User: A binder has to cover greasy side chains while satisfying the charges and backbone groups beside them. How does that play out on this transcriptional repressor from Calditrichota?

Target sequence, possibly a single domain: MERVMEKKPRDSEMNRLDEFINELRQKGLNVTYQRLLIFKHLMKTKNHPTAEEIYREVIQEYPSLSMATVYKILETLTQHNLIAKVNPLHGEARYDGDPRPHHHLVCVSCKKIVDVPENGLNHLPLPEVANFKVMGYRVQFEGLCDECAGKTEPERPALDTEVTFCGKAPEEVKRPN

Starting minibinder, 63 residues: MPYKHFKNEKERKEAEEEAKEIVEKYPGLSEKERRDAISVALLLLAFGLDAEEYVRRLEEKLQ

Co-folded model of the target and the binder:
């Protein structure tokens, strides 16, 4: 038992790597080291890196890899749903090694993206709309991370930004919790 | 578990030769399976994981 725990290479990281490899094969994609290296980086980070940030990490051991090749790999993996591409409102596309839909917090100042840690948002009722089959949703919360909030006096977040088109003067619609 | 990767291209190329030697021990793989296995073995060597066990298990599954 202890020998197995000391070698722990078969834990969750190996399972995700095995799944990725099997999916590449099933989709008819070559299993290349460059694809594995990029996926390994995405599997270990929660930072939602840009393509350029991924490039800077991987060229440390693979300097002959071009930025164009990194973009091609990311596009291919995204197209086949092996990773996720995250498009913030303002900024470059970012990438997530978990292709499953989930929700995000976006800092409007520094553009940091954080995964929502709680899944209570997965049960919102879907709207019924004529001539439209609604199949799901993703929530992107906008706000300030703690670092950015410390530099700027925070306003009451959701209500001030959420209610700007009412029939009253636009200065005030506030609702405390 | 610390993230590991090769320090430079020389280390990566040396490990690539090691990965090829490992895969050659398992002749039951097709040419495509061999190329794929070399890529995976190389990644496992970079991560400090058991590349030979992976290739051995792969050959067993394909029989």
């Amino acid at each position: 038992m202890e020998r197995v725990m000391e070698k722990k290479p078969r834990d969750s990281e190996m399972n995700r790597l095995d799944e990725f490899i099997n999916e590449l094969r099933q989709k008819g994609l070559n299993v290349t080291y460059q694809r594995l290296l990029i996926f390994k980086h995405l599997m270990k980070t929660k930072n939602h890196p840009t393509a350029e940030e991924i490039y800077r990490e991987v060229i440390q051991e693979y300097p002959s890899l071009s930025m164009a090749t990194v973009y091609k790999i990311l596009e291919t993996l995204t197209q086949h749903n092996l990773i996720a591409k995250v498009n913030p409102l303002h900024g470059e596309a970012r990438y997530d090694g978990d292709p499953r839909p989930h929700h995000h917090l976006v800092c409007v100042s520094c553009k940091k993206i954080v995964d929502v840690p709680e899944n209570g948002l997965n049960h919102l009722p879907l709207p019924e709309v004529a001539n439209f089959k609604v199949m799901g949703y993703r929530v992107q919360f906008e706000g300030l991370c703690d670092e950015c909030a410390g530099k700027t006096e925070p306003e009451r977040p959701a209500l001030d930004t959420e209610v700007t088109f009412c029939g009253k003067a636009p200065e005030e619609v506030k609702r405390p919790n | 578990m610390p993230y590991k990767h090769f320090k430079n291209e020389k280390e990566r190329k040396e490990a690539e030769e090691e990965a090829k030697e490992i895969v050659e021990k398992y002749p039951g793989l097709s040419e495509k399976e061999r190329r794929d296995a070399i890529s995976v073995a190389l990644l496992l060597l970079a991560f400090g994981l058991d590349a030979e066990e992976y290739v051995r298990r792969l050959e067993e599954k394909l029989q």

Expert: Every structure and outcome here is computed, not measured, with each effect taken from how a structure prediction model scores the interface.

The target offers nonpolar M14, L17, I21, Y33 and L36 on helices, alongside charged R25, K40 and E61 and loop residues such as V31 and P63. The binder lays its second helix across this surface, while its opening loop and first helix reach the target's E61, Y62 and P63.

User: What does L43V do to the starting design?

Expert: It ranks worse. The binder's L43, in the second helix, nestles among the target's L17, Y33, L36 and K40. With valine the model cannot place the binder reliably, perhaps because the shorter side chain underfills that space. Leucine stays.

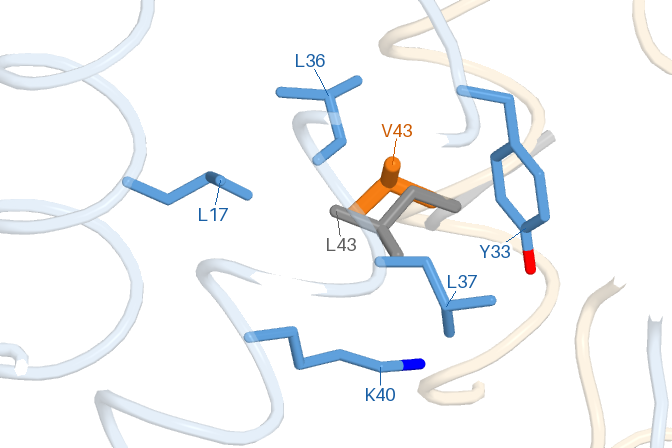
L43V laid onto the earlier pose, with the old side chain gray, the new one orange, and target residues including L17, Y33, L36 and K40 blue. The close-ups each come from a single predicted structure, whose polar contacts are dashed; the text goes by what most predictions agree on, which may be fewer bonds.

User: And D36V, earlier in that helix?

Expert: The variant is less likely to bind, by the model. The binder's D36 forms a salt bridge with target R25 and a hydrogen bond to the backbone of target V31. Valine's side chain can make neither, which may be why the pose becomes uncertain.

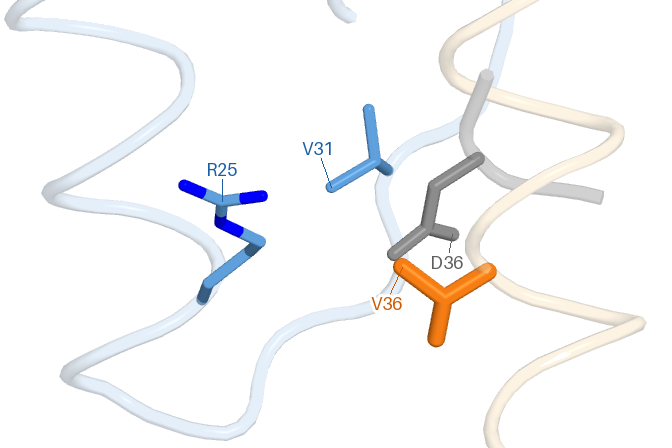
D36V beside target R25 and V31.

User: How does L43Q fare?

Expert: It ranks lower, so the start remains the running best. No dependable pose emerges. Glutamine has the length, but its polar amide probably suits the target's L17 and L36 poorly.

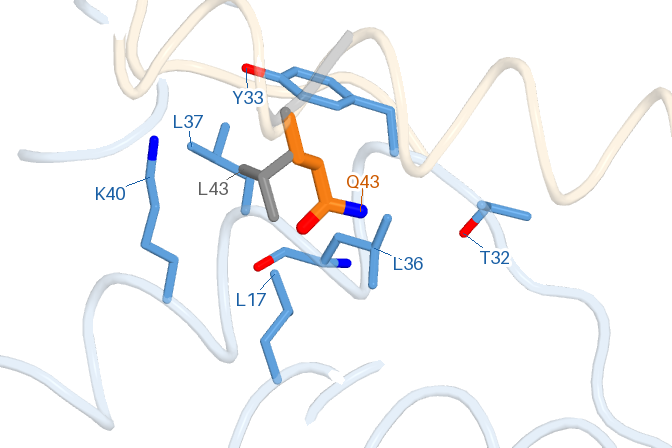
L43Q on the earlier pose, among target L17, Y33, L36 and K40.

User: What about L43I?

Expert: This ranks better and becomes the running best. Isoleucine meets the same target residues as leucine. Elsewhere, binder F47 gains contact with target M14 and L17, while binder F6 picks up target Y33 and loses its backbone hydrogen bond to target E61. Valine also branches near the backbone, so the benefit plausibly needs isoleucine's shape and size together.

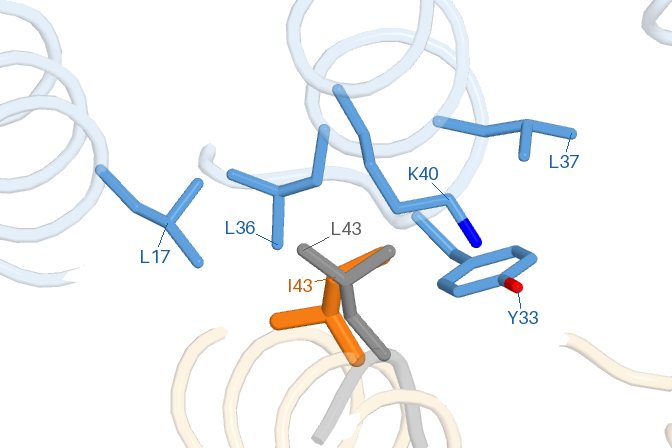
L43I among target L17, Y33, L36, L37 and K40.

User: The next step combines N8Y, R35I and D36W. What happens?

Expert: It ranks far worse, with no trustworthy pose. Binder N8 only grazes target Q60 and E61, and binder R35 only grazes target V31, whereas D36 hydrogen-bonds to that valine's backbone. A bulky tryptophan there is a reasonable suspect, but this step cannot separate the edits.

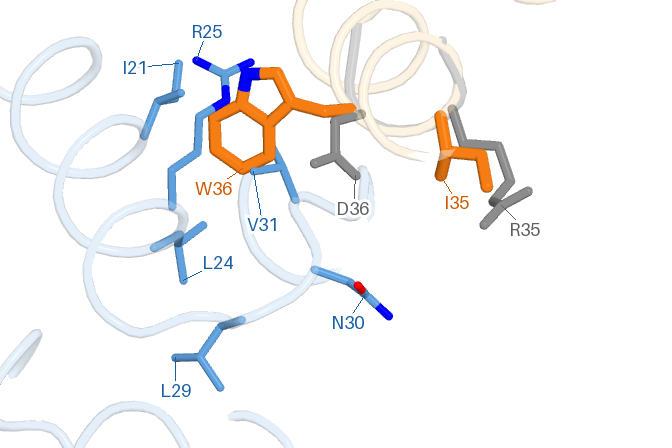
D36W and R35I on the earlier pose, near target I21, R25, N30 and V31.

User: And E9Y, L42V and I43V together?

Expert: They are predicted to bind far more weakly. In the running best, E9 rests on target P63, L42 on target Y33, and I43 in the patch around target L36. The variant has no settled placement. Shortening two neighbors may hollow out the interface, though the tyrosine could contribute too.

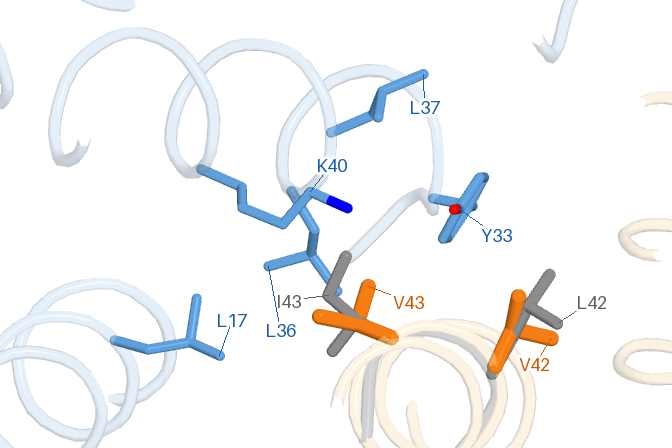
I43V and L42V on the earlier pose, with target L17, Y33, L36 and K40.

User: What comes of R12Y, V40Q and L42Y?

Expert: The combination is far inferior by the score, and its pose is unresolved. Binder R12 lies against target Y33 and Y62 and hydrogen-bonds to the backbone of target E61. Binder V40 covers target I21, and L42 flanks target Y33. Losing the arginine, adding polarity and adding bulk could each hurt.

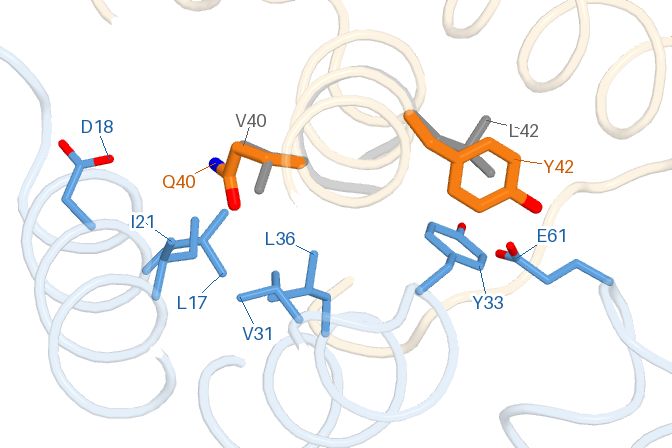
V40Q and L42Y on the earlier pose, near target I21, Y33 and L36.

User: What does F6D do in the opening loop?

Expert: It ranks far lower. The binder's F6 ring touches target Y33 and E61, and with aspartate the model finds no convincing arrangement. The likely cost is losing the ring while bringing a negative charge near a glutamate.

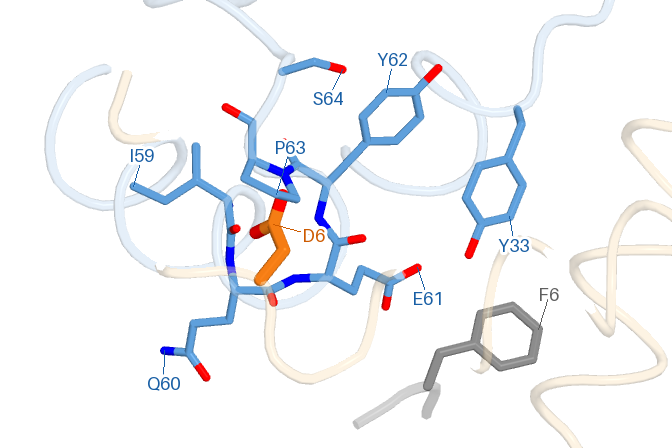
F6D on the earlier pose, beside target Y33, E61 and Y62.

User: And K32Y, in the second helix?

Expert: That ranks worse. Binder K32 only brushes target N30, while the tyrosine holds no lasting contact and the binder adopts a different pose. So faint a contact does not explain the result.

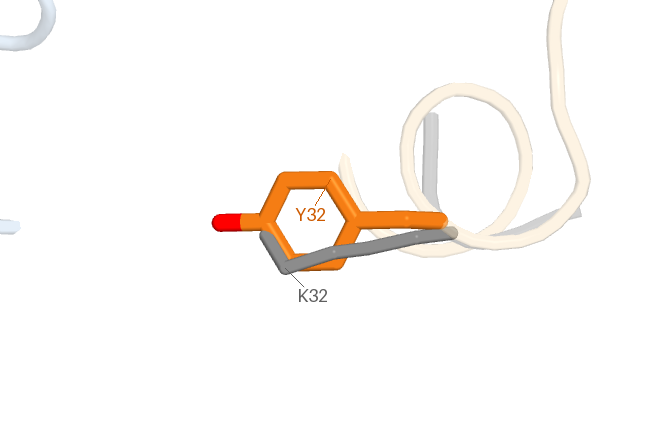
K32Y with the old binder laid onto the new pose and no target residue close enough to draw.

User: How about E9L, in the first helix?

Expert: By the model, it is far less likely to bind. Binder E9 leans on target P63, and although leucine might seem a natural partner for proline, no reliable pose results. That contact alone does not account for the drop.

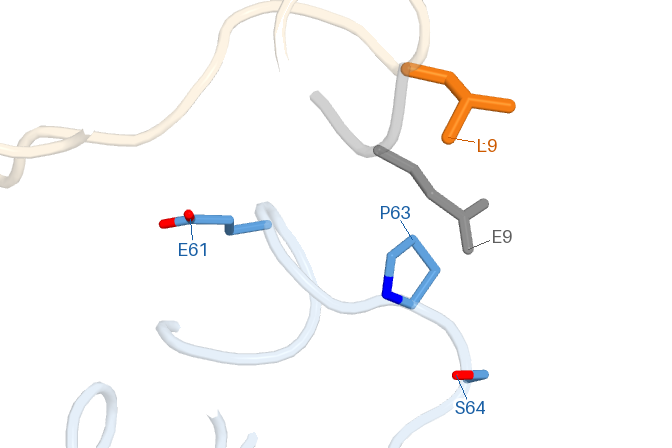
E9L near target E61, P63 and S64.

User: What about E9Y, R12H and L58A?

Expert: This step ranks far worse, leaving the L43I design as the running best. The binder's placement becomes doubtful. Histidine probably cannot match arginine's reach to the backbone of target E61, but the contact with target P63 is edited too. L58, in the binder's third helix, hardly meets target R25, though it might support the fold.

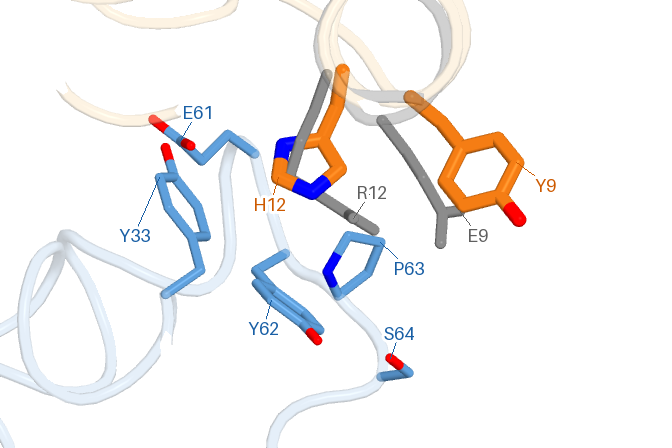
R12H and E9Y on the earlier pose, with target Y33, E61, Y62 and P63.

User: And Y26Q, F47L and L49G?

Expert: The design ranks far higher, and all three edits carry forward. Binder position 26 has no persistent target contact before or after. L47 keeps the phenylalanine's contacts with target M14 and K40 but not L17, and G49, in the following loop, only skims M14 where leucine sat against it. Binder F6 also loses target Y33, and D36 its hydrogen bond to target V31. Fewer contacts do not explain a gain, but smaller residues may ease crowding, or glycine may help the loop turn.

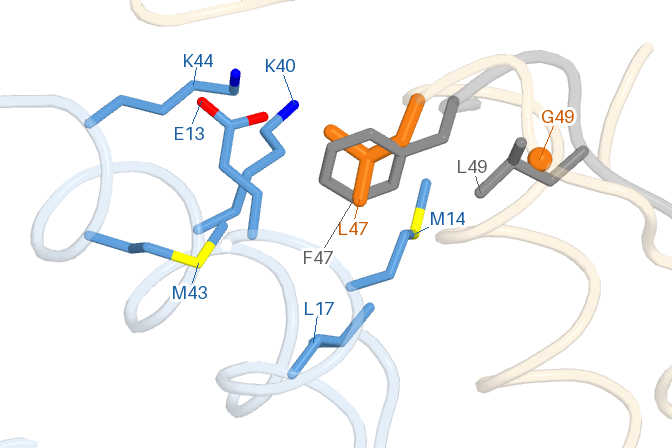
F47L and L49G near target M14, L17 and K40.

User: What does the reversal Q26Y show?

Expert: It ranks about the same, and Q26 stays. Neither residue in this binder loop engages the target steadily. The previous gain therefore appears to come from F47L, L49G or both.

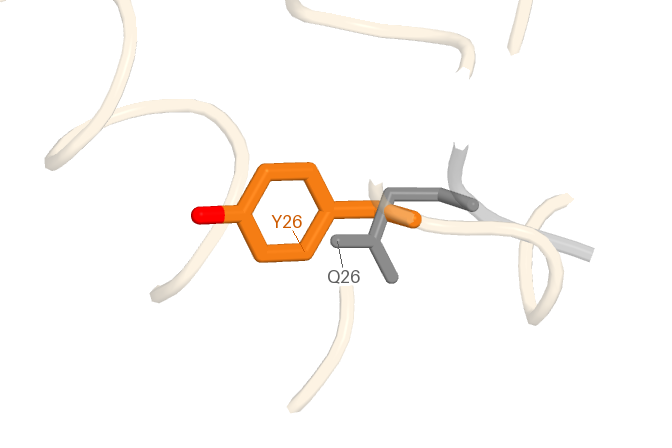
Q26Y, with no target residue near enough to draw.

User: What does V40G do?

Expert: Predicted binding is far weaker, with no clear pose. Glycine removes the side chain that covers target I21 and may also loosen the binder's second helix.

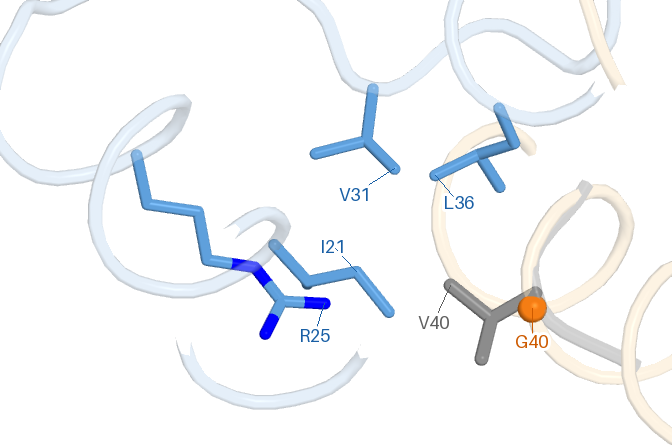
V40G on the earlier pose, with target I21, R25, V31 and L36.

User: And L42S?

Expert: It is far inferior by the score. Binder L42 lies against the ring of target Y33, and small, polar serine presumably leaves that ring poorly covered. The model cannot settle on a placement.

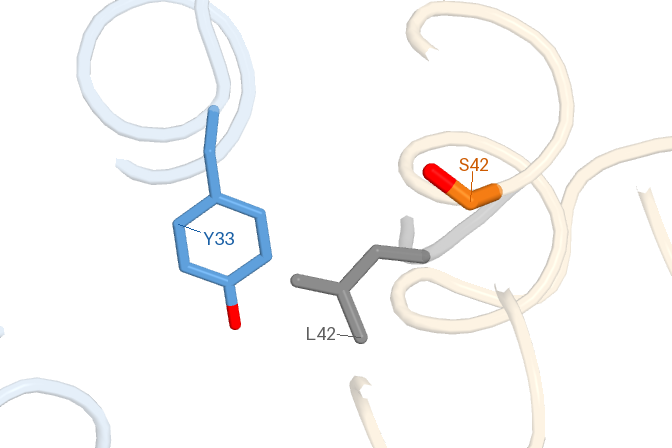
L42S beside target Y33.

User: How does L42N compare with the running best?

Expert: It also ranks far worse, again without a dependable pose. Asparagine is nearer leucine in size, which suggests that target Y33 needs nonpolar surface from this position. L42 stays.

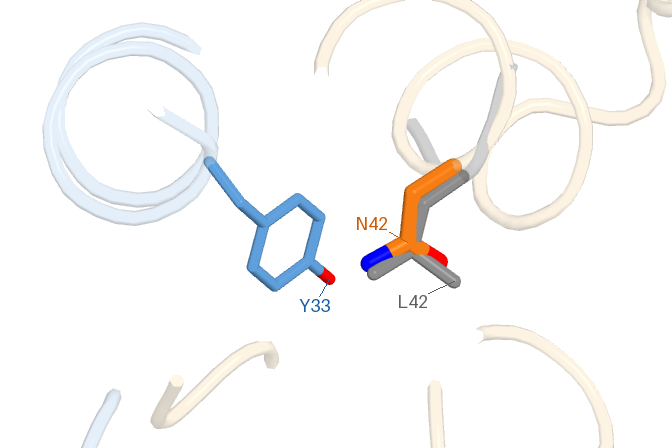
L42N on the earlier pose, beside target Y33.

User: What about A46N?

Expert: It is predicted to bind more tightly and becomes the running best. Alanine, in the binder's second helix, scarcely reaches target K40, whereas asparagine hydrogen-bonds to target Y33, K40 and E61. An amide both donates and accepts hydrogen bonds, which likely suits this meeting of hydroxyl, amine and carboxylate.

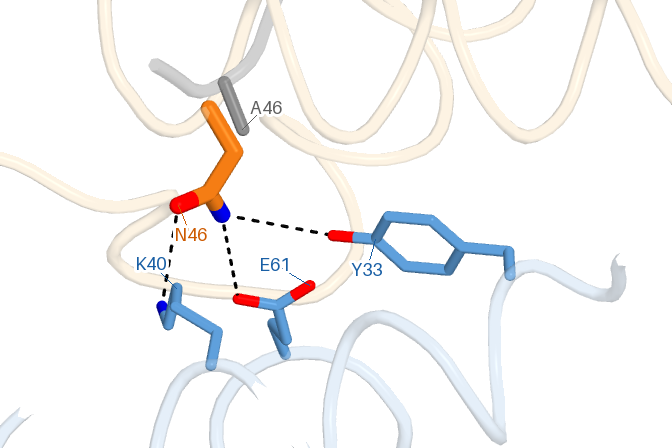
A46N with target Y33, K40 and E61.

User: Which design is best overall?

Expert: The one carrying Y26Q, L43I, A46N, F47L and L49G. It ranks far better than the start, and its interface is confidently predicted.

Its sequence: MPYKHFKNEKERKEAEEEAKEIVEKQPGLSEKERRDAISVALILLNLGGDAEEYVRRLEEKLQ

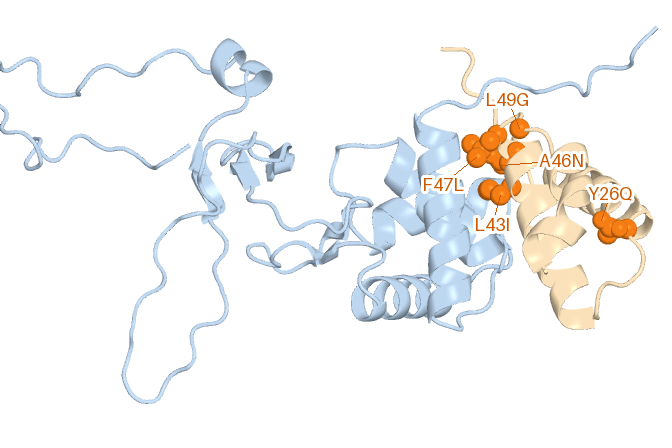
The whole final complex, with the target pale blue, the binder pale orange, and side chains that differ from the start as orange spheres.

User: So what does this target want from a binder?

Expert: The predictions favor a helix with a nonpolar center: V40 on target I21, L42 on target Y33, and I43 among target Y33, L36, L37 and K40. At 43, isoleucine outranks leucine, which outranks valine and glutamine. Polar binder residues surround that center. S39 hydrogen-bonds to the backbone of target V31 and Y33, and Y54 to target R25, though neither is varied here, while N46 links target Y33, K40 and E61.

They also favor keeping the binder's aromatic F6, acidic E9 and long, basic R12 around target E61 to P63, keeping D36 by target V31, and pairing leucine at 47 with glycine at 49. They argue against glycine at 40, small polar residues at 42, aspartate at 6, leucine at 9, valine at 36 and tyrosine at 32.